# Mutating a nanobody against a bacterial GIY-YIG domain protein

A phenylalanine on a loop, just past a strand carrying a tyrosine and a histidine, was the landmark of this site on a bacterial GIY-YIG domain-containing protein. Nothing was measured experimentally; all structures and binding effects are computational predictions.

Target sequence: MNEAILYILYSPLHKAIKIGISDISGRRFASHRTKGWILIKYWHFFERDKARQVESIVLNTLRQRHGHFLDKADMPQNGYTETFDASKITRRALIRMVNKAIKES

Starting nanobody: QVQLVETGGGLVQAGGSLRLSCAASGNTFGIFRMGWYRQAPGKQRELVAAILGDGGTYYADSVQGRFTISRDNAKNAVYLQMNSLTPEDTAVYFCNAAQISENEGVRIYIYWGQGTQVTVSS

Predicted starting complex, target first:
């Protein structure tokens, strides 16, 4: 069993929102550090695969609504996270999108 | 920065009950999930029950309906009420907590207690 967190971060510097997953099961210490990013919200999952399904649904929805987002070349820090322009979606709308994806998964 | 102390383990007859306690101390701000894992001899450690900060609970199929997890927010403690125990419940039970911190980015910490032995005799 692999417990996980899906999270939303905001960067004031980049004016960007990032979505990602962190594995929190089985190890004494798990750390996810993103310099200059602020936590907006997180969701706990008892099954990592469900977290990945939710993330995929949300990312696909964002790409369809906002087209392709440029990832500012900070990708090496988060291998499967993607960033979005914070001016194009409110934090409340993004949270609702995640909650809807959780319910439909 | 968080210490977990388990109590309540011991020897009990099959069909009996035990109540485990786990108290968290130290810098407990941001703990969003507490729970119990167990490990029987020769087996992998498995999640038994968990309780989230919003009150959501989880139980492994093998304990559903027999075990109940609860919390006391004033004491930063969680409890595992174990009823209808069988020899298959014999294991070391570990309290576990997950904490999220926002210092210089987002960090997630996982804490484990030292474990408490539960032995169910036939």

That landmark, target Phe46, lay against CDR2. CDR1 reached target Glu3, Ile5, Ile24 and Tyr42, while CDR3 covered a patch including target Leu9, Ile24 and Leu39. Numbering is sequential along each chain, with no antibody scheme. Below, mutated residues are the binder's and their contact partners are the target's. Each variant was compared with the parent sequence, meaning the best design up to that point.

1. Glu102→Leu + Ile110→Phe changed CDR3 residues resting on target Leu39 and Ile24, respectively. The variant's predicted affinity sank far below the parent's. No reliable binding pose emerged, so neither mutation could be singled out.

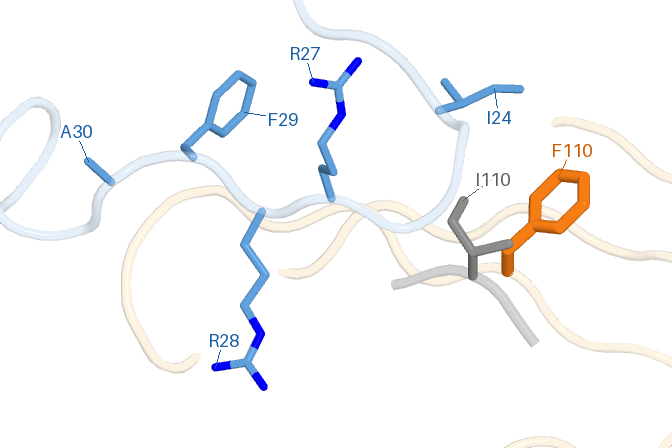
Ile110→Phe, with the old side chain gray, the new one orange, and target residues including Ile24 and Phe29 blue. Here and below, any dashes link polar atoms that lie close in one sampled model; the text counts only contacts that most of the models share.

2. Ala50→Phe + Tyr109→Leu replaced a small residue against target Phe46 and a tyrosine grazing Phe29 and Ala30. Swapping these in was predicted to leave a much weaker binder. The complex could not be modelled with confidence; a ring at position 50 may have crowded Phe46.

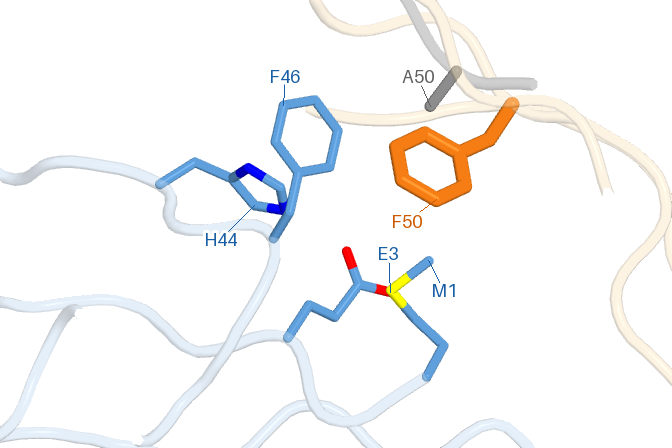
Ala50→Phe beside target Met1, Glu3, His44 and Phe46.

3. Ala50→Trp + Glu102→Val altered the contacts with target Phe46 and Leu39. Under this pair, computed affinity went down sharply, and the pose was uncertain. A second failure with a large residue at 50 suggested limited room there, although both came with another mutation.

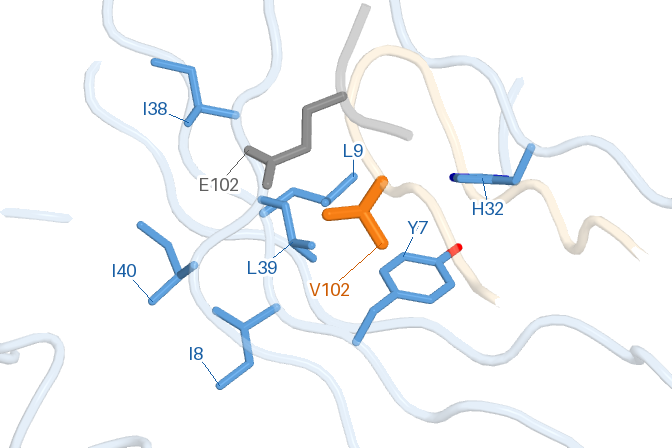
Glu102→Val, overlaid on the parent's pose, near target Leu9, Ile38 and Leu39.

4. Arg107→Ala + Ile110→Leu changed an arginine that shared a backbone hydrogen bond with target His32 but sat near target Arg33, along with the isoleucine on Ile24. Predicted affinity rose, and this became the parent sequence. Ala107 settled on Ala30, while Leu110 only brushed Ile24 and Ser25. Binder Phe32 gained target His44, and binder Trp112 left target Arg28. Relief of repulsion between two positive charges was a plausible cause.

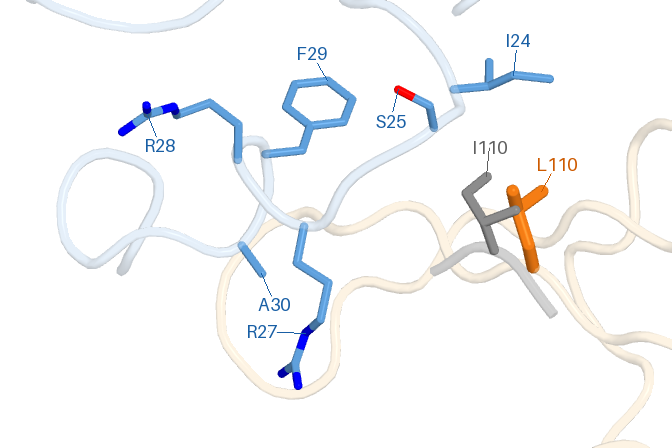
Ile110→Leu near target Ile24, Ser25 and Arg28.

5. Glu102→Asp + Ala107→Asn shortened a residue that touched target Leu39 and hydrogen-bonded its backbone, and replaced the alanine on Ala30. The swap left an about equally good binder in the prediction, so the parent stayed. Asp102 kept both interactions, perhaps explaining the tie, though Asn107 merely skimmed Phe29 and Ser31 and binder Val106 lost target Leu39.

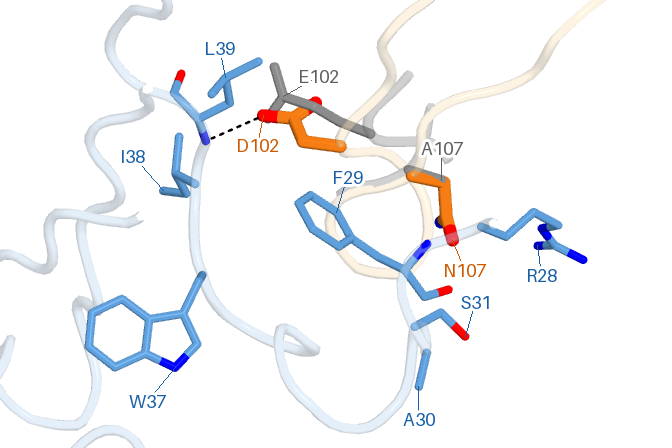
Glu102→Asp + Ala107→Asn with target Phe29, Ala30, Ser31 and Leu39.

6. Tyr58→Lys + Val106→Pro replaced a tyrosine on target Met1 and Phe46, and a valine that contacted Leu9, Phe29 and Leu39 and bonded to Thr34 through its backbone. Modelled affinity went up, and both mutations were carried forward. Lys58 kept only Phe46; Pro106 kept the three hydrophobic contacts without the hydrogen bond. Binder Arg33 added packing against target Glu3 and Ile24, as did binder Ile100 against Phe29. Proline may have stiffened CDR3 in a shape suited to this patch.

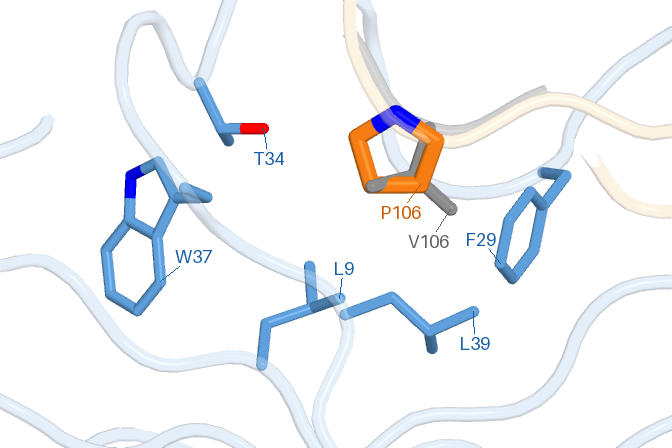
Val106→Pro among target Leu9, Phe29, Thr34 and Leu39.

7. Gly56→Arg + Lys58→Tyr + Ser101→Thr + Glu102→Arg spanned two loops. Gly56 had grazed target Phe46, Lys58 had leaned on it, Ser101 had no lasting partner, and Glu102 had held Leu39. This variant's predicted affinity climbed above the parent's, and it took over. Arg56 hydrogen-bonded the His44 backbone, and Arg102 the backbones of Leu39 and Ile40. Tyr58 regained Met1 and Thr101 brushed Leu39, while binder Ala50 lost Phe46. The extra hydrogen bonds may have helped, but no mutation was isolated.

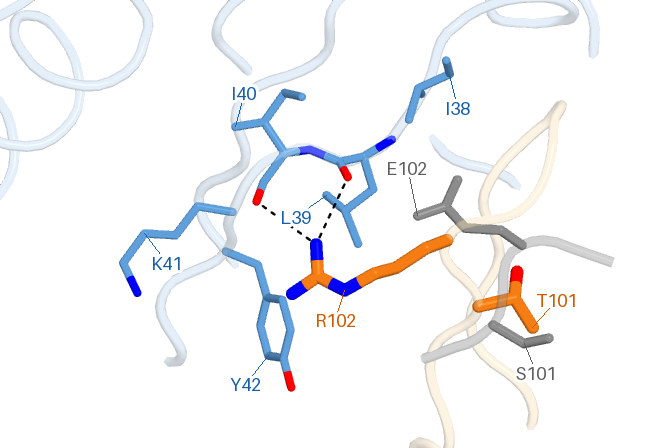
Glu102→Arg + Ser101→Thr along target Ile38 through Tyr42.

8. Arg33→Asn + Arg102→Asn removed two binder arginines. The first had formed a salt bridge with target Glu3 and touched Ile24; the second had bonded to Leu39 and Ile40. The asparagines were predicted to make a far weaker binder, with no dependable pose. Short, neutral side chains presumably could not replace the arginines' reach or charge.

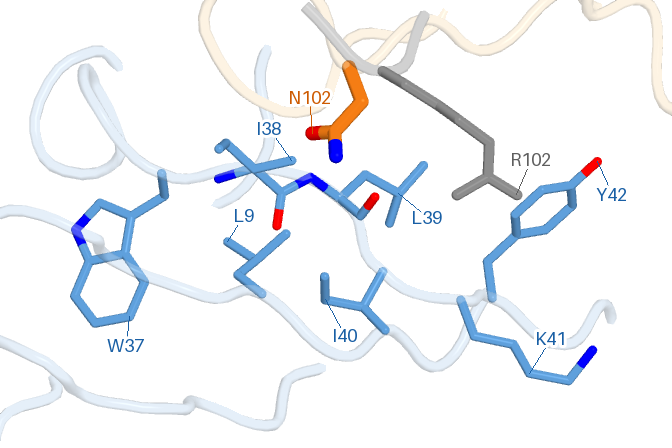
Arg102→Asn, placed on the parent's pose, beside target Leu39, Ile40 and Lys41.

9. Phe32→His + Leu52→Ile + Gly105→Phe + Tyr109→Trp involved all three CDRs. Phe32 had lain against target Ile24, Tyr42 and His44, and Leu52 against His44 and Phe46. Gly105 had skimmed Arg28 and Thr34 through Trp37, while Tyr109 had no stable contact. Computed affinity fell steeply. Binder His32 retained only Tyr42, Ile52 kept both partners, Phe105 met Lys35, and Trp109 found nothing. Binder Ile100 also lost Leu39. The more polar histidine probably suited the surface around Ile24 poorly.

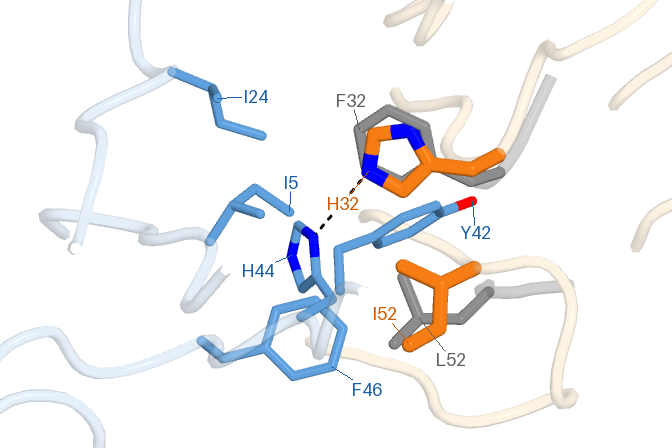
Phe32→His + Leu52→Ile facing target Ile24, Tyr42, His44 and Phe46.

10. Arg33→Tyr + Arg56→Ser + Thr57→Trp + Ile108→Ser changed the partners of target Glu3 and the His44 backbone, a threonine grazing Phe46, and an isoleucine nestled among Ile5, Ile24, Gly26 and Phe29. Predicted affinity dropped far below the parent's, and the binder could not be placed reliably. Losing both a salt bridge and a hydrophobic anchor was a likely reason.

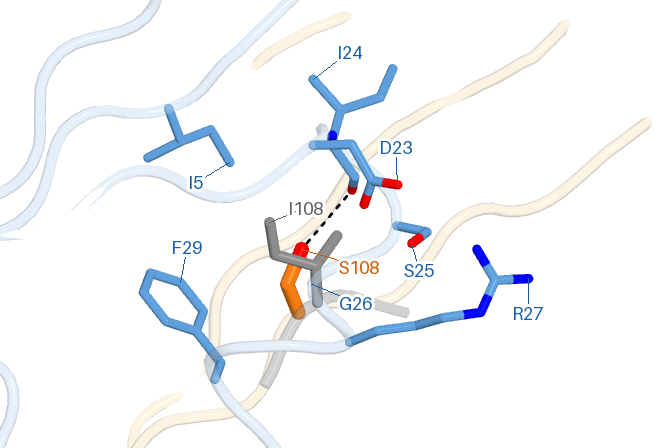
Ile108→Ser amid target Ile5, Ile24, Gly26 and Phe29.

11. Ile100→Arg + Gly105→Gln + Pro106→Asn + Ala107→Val rewrote much of CDR3. Ile100 and Pro106 had both covered target Phe29 and Leu39, with Ile100 also reaching Tyr42; Gly105 had made glancing contacts, and Ala107 had touched Arg28. The swap was predicted to weaken binding greatly. No trustworthy pose resulted, but polar residues at 100 and 106 would be a poor match for that greasy patch.

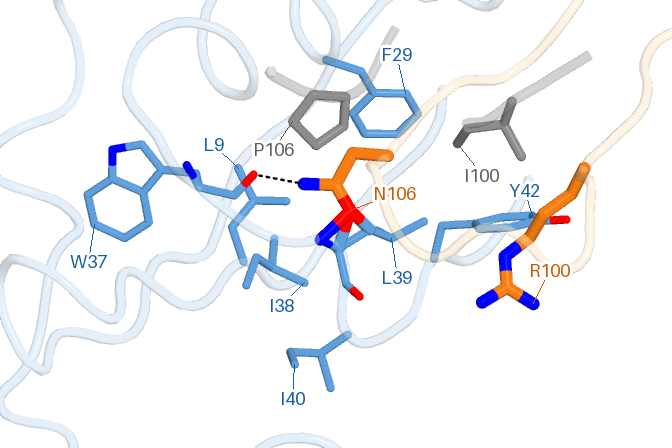
Pro106→Asn + Ile100→Arg near target Phe29, Leu39 and Tyr42.

12. Arg33→Lys + Leu110→Ser changed the arginine on target Glu3 and Ile24, and the leucine now resting on Ile24 and Ser25. Under these mutations, modelled affinity went far down. Lys33 preserved the salt bridge but lost Ile24, and Ser110 had no steady partner. Keeping the charge was apparently insufficient when both positions let go of Ile24.

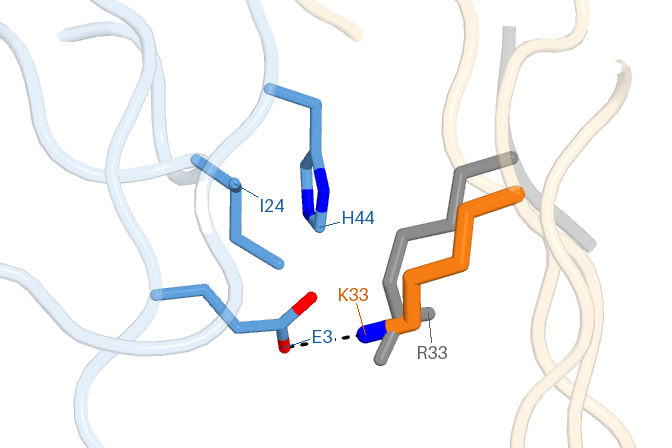
Arg33→Lys with target Glu3, Ile24 and His44.

13. Gly105→Val + Ile108→Ser replaced the loosely contacting glycine and the isoleucine among target Ile5, Ile24, Gly26 and Phe29. The variant's predicted affinity ended far below the parent's. Val105 reached Arg28. Ser108 hydrogen-bonded the Asp23 and Arg27 backbones but packed only against Phe29, and binder Arg56 and Arg102 lost their bonds to His44 and Ile40. The new polar contacts seemingly did not repay the lost hydrophobic burial.

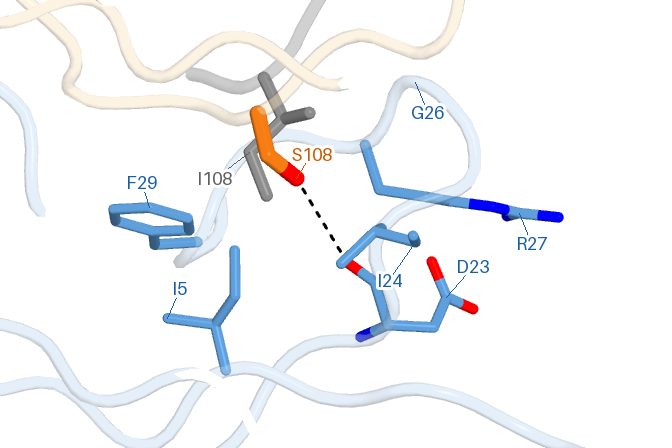
Ile108→Ser beside target Asp23, Ile24, Arg27 and Phe29.

14. Arg33→Gln + Ile108→Tyr neutralized the partner of target Glu3 and enlarged the residue against Ile5, Ile24 and Phe29. Swapping these in gave a much poorer predicted binder, without a convincing pose. The missing charge, the bulkier ring, or both could have been responsible.

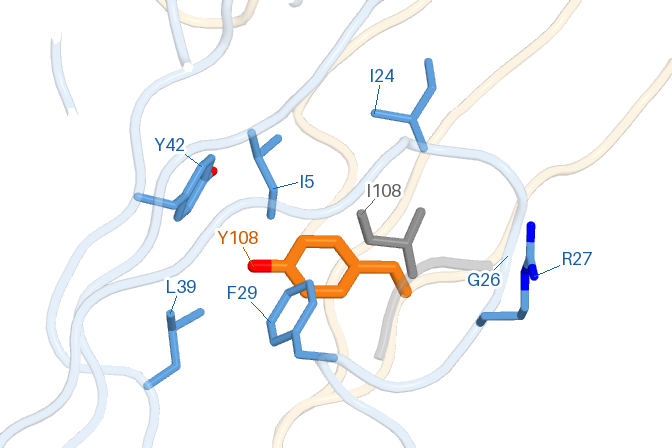
Ile108→Tyr, superimposed on the parent's pose, among target Ile5, Ile24 and Phe29.

15. Leu52→Asp + Asn103→Gly changed a leucine on target His44 and Phe46 and an asparagine just reaching Trp37. Computed affinity went up, giving a new parent sequence. Asp52 kept both contacts and added a hydrogen bond to His44, while Gly103 stayed marginal. Binder Arg33 gained His44, binder Ala50 regained Phe46 and binder Pro106 bonded to Thr34, although the bonds to the target's His44 and Ile40 backbones disappeared. A polar partner for the histidine ring probably helped, but glycine's flexibility might also have contributed.

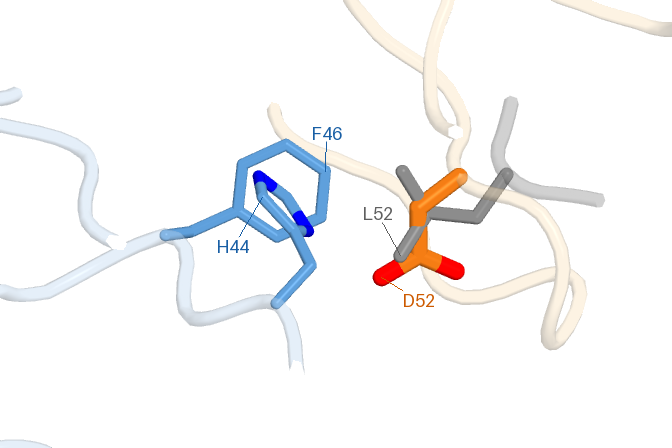
Leu52→Asp against target His44 and Phe46.

16. Phe32→Ala + Arg102→Met removed a ring contacting target Ile5, Ile24, Tyr42 and His44, and an arginine bonded to the Leu39 backbone. Predicted affinity sank below the parent's. Ala32 touched only Tyr42; Met102 lay along Leu39, Ile40 and Tyr42 without the hydrogen bond. Binder Ile100 traded Phe29 and Leu39 for Ile5. The added packing apparently could not offset these losses.

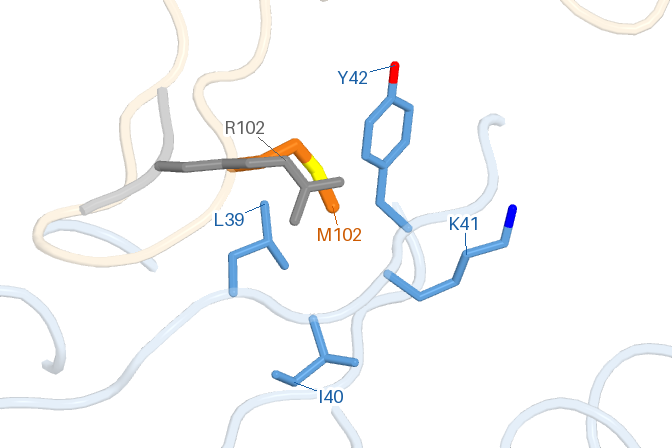
Arg102→Met alongside target Leu39 through Tyr42.

17. Asp52→Leu + Pro106→Ile reverted the hydrogen-bond partner of target His44 and replaced the proline on Phe29, Thr34, Trp37 and Leu39. The exchange was predicted to leave a far weaker binder. Leu52 kept the packing but lost the bond. Ile106 gained Leu9 while giving up Phe29 and Trp37, and binder Arg102 lost its bond to Leu39. This fitted a benefit from the His44 bond, the proline-shaped loop, or both.

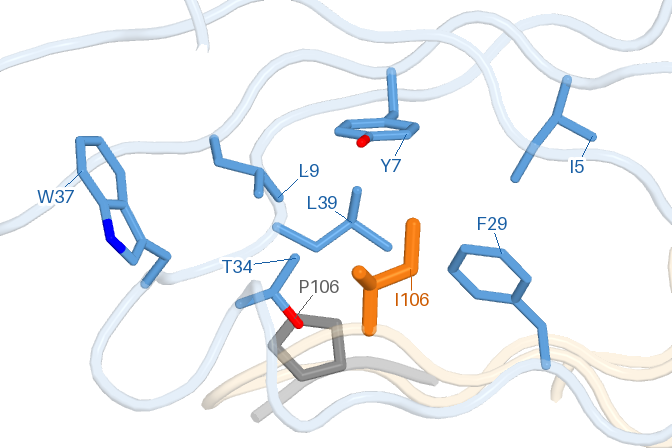
Pro106→Ile among target Leu9, Phe29, Thr34, Trp37 and Leu39.

18. Asp52→Ser + Arg56→Gly shrank two residues touching target Phe46, the first also bonded to His44. Modelled affinity held roughly steady, and the parent was retained. Ser52 kept the hydrogen bond without the packing, and Gly56 only grazed Phe46. That suggested the bond mattered more than either side chain's size or charge.

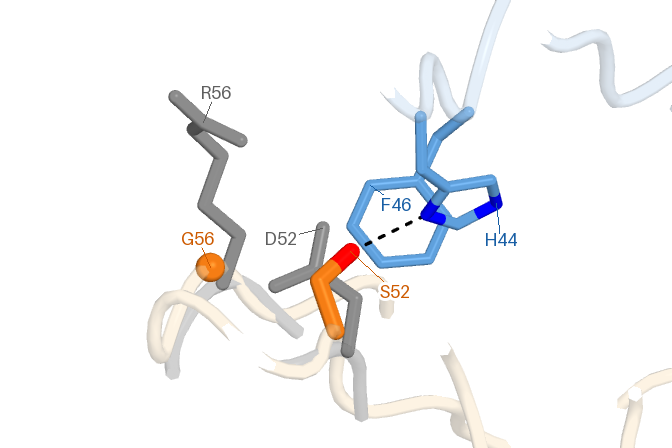
Asp52→Ser + Arg56→Gly near target His44 and Phe46.

19. Asp52→Ser + Tyr58→Trp + Arg102→Tyr + Ile108→Trp changed partners of target His44, Phe46, Leu39 and the Ile24–Phe29 region, respectively. The variant's predicted affinity fell below the parent's. Trp58 stayed on Phe46 and Trp108 added Tyr7, but three hydrogen bonds vanished: from 52 to His44, 102 to Leu39 and 108 to Phe29. The larger rings may have disturbed the close fit those bonds required.

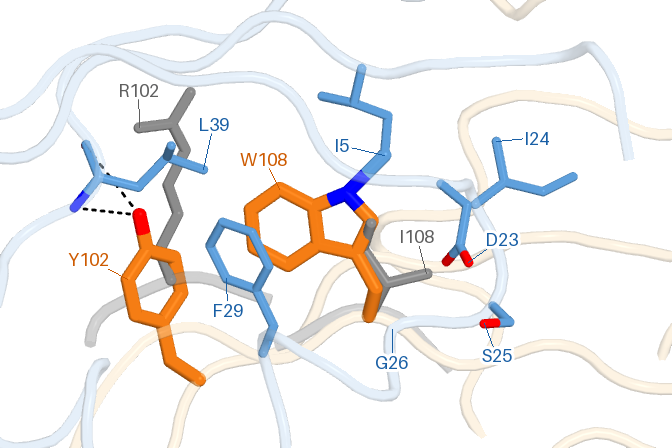
Ile108→Trp + Arg102→Tyr with target Ile5, Ile24, Phe29 and Leu39.

The best design was variant 15, predicted to bind far better than the starting nanobody and with a confidently modelled interface. It carried Leu52→Asp + Gly56→Arg + Ser101→Thr + Glu102→Arg + Asn103→Gly + Val106→Pro + Arg107→Ala + Ile110→Leu.

Final sequence: QVQLVETGGGLVQAGGSLRLSCAASGNTFGIFRMGWYRQAPGKQRELVAAIDGDGRTYYADSVQGRFTISRDNAKNAVYLQMNSLTPEDTAVYFCNAAQITRGEGPAIYLYWGQGTQVTVSS

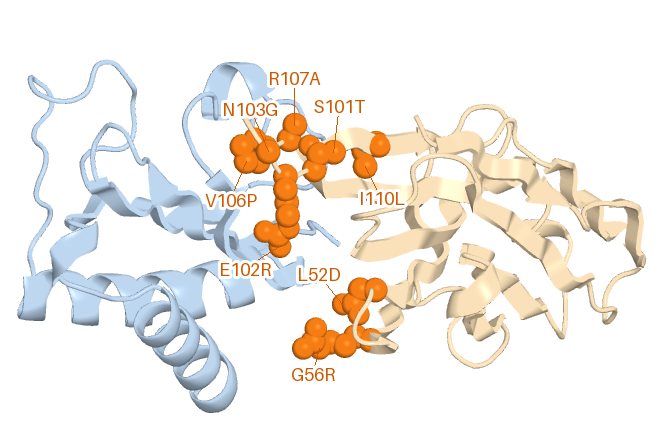
The final complex, with the target pale blue, the binder pale orange, and side chains that differ from the start as orange spheres.

For this target, the predictions favored a hydrophobic center made of binder Phe32, Ile100, Pro106, Ile108 and Leu110, covering target Ile5, Ile24, Phe29, Leu39 and Tyr42. Around it, they favored arginine at binder position 33 to pair with target Glu3, a small hydrogen-bonding residue at 52 for target His44, and a residue at 102 able to bond to the target's Leu39 backbone, which either charge managed. Alanine suited positions 50 and 107, while the side chain at 56 looked dispensable.

The predictions disfavored bulky rings at binder positions 50 and 108, serine at 108 or 110, replacing binder Phe32 or Arg33, and probably a positive charge at 107 near target Arg33. Every variant combined mutations, so these preferences for individual positions remain inferences.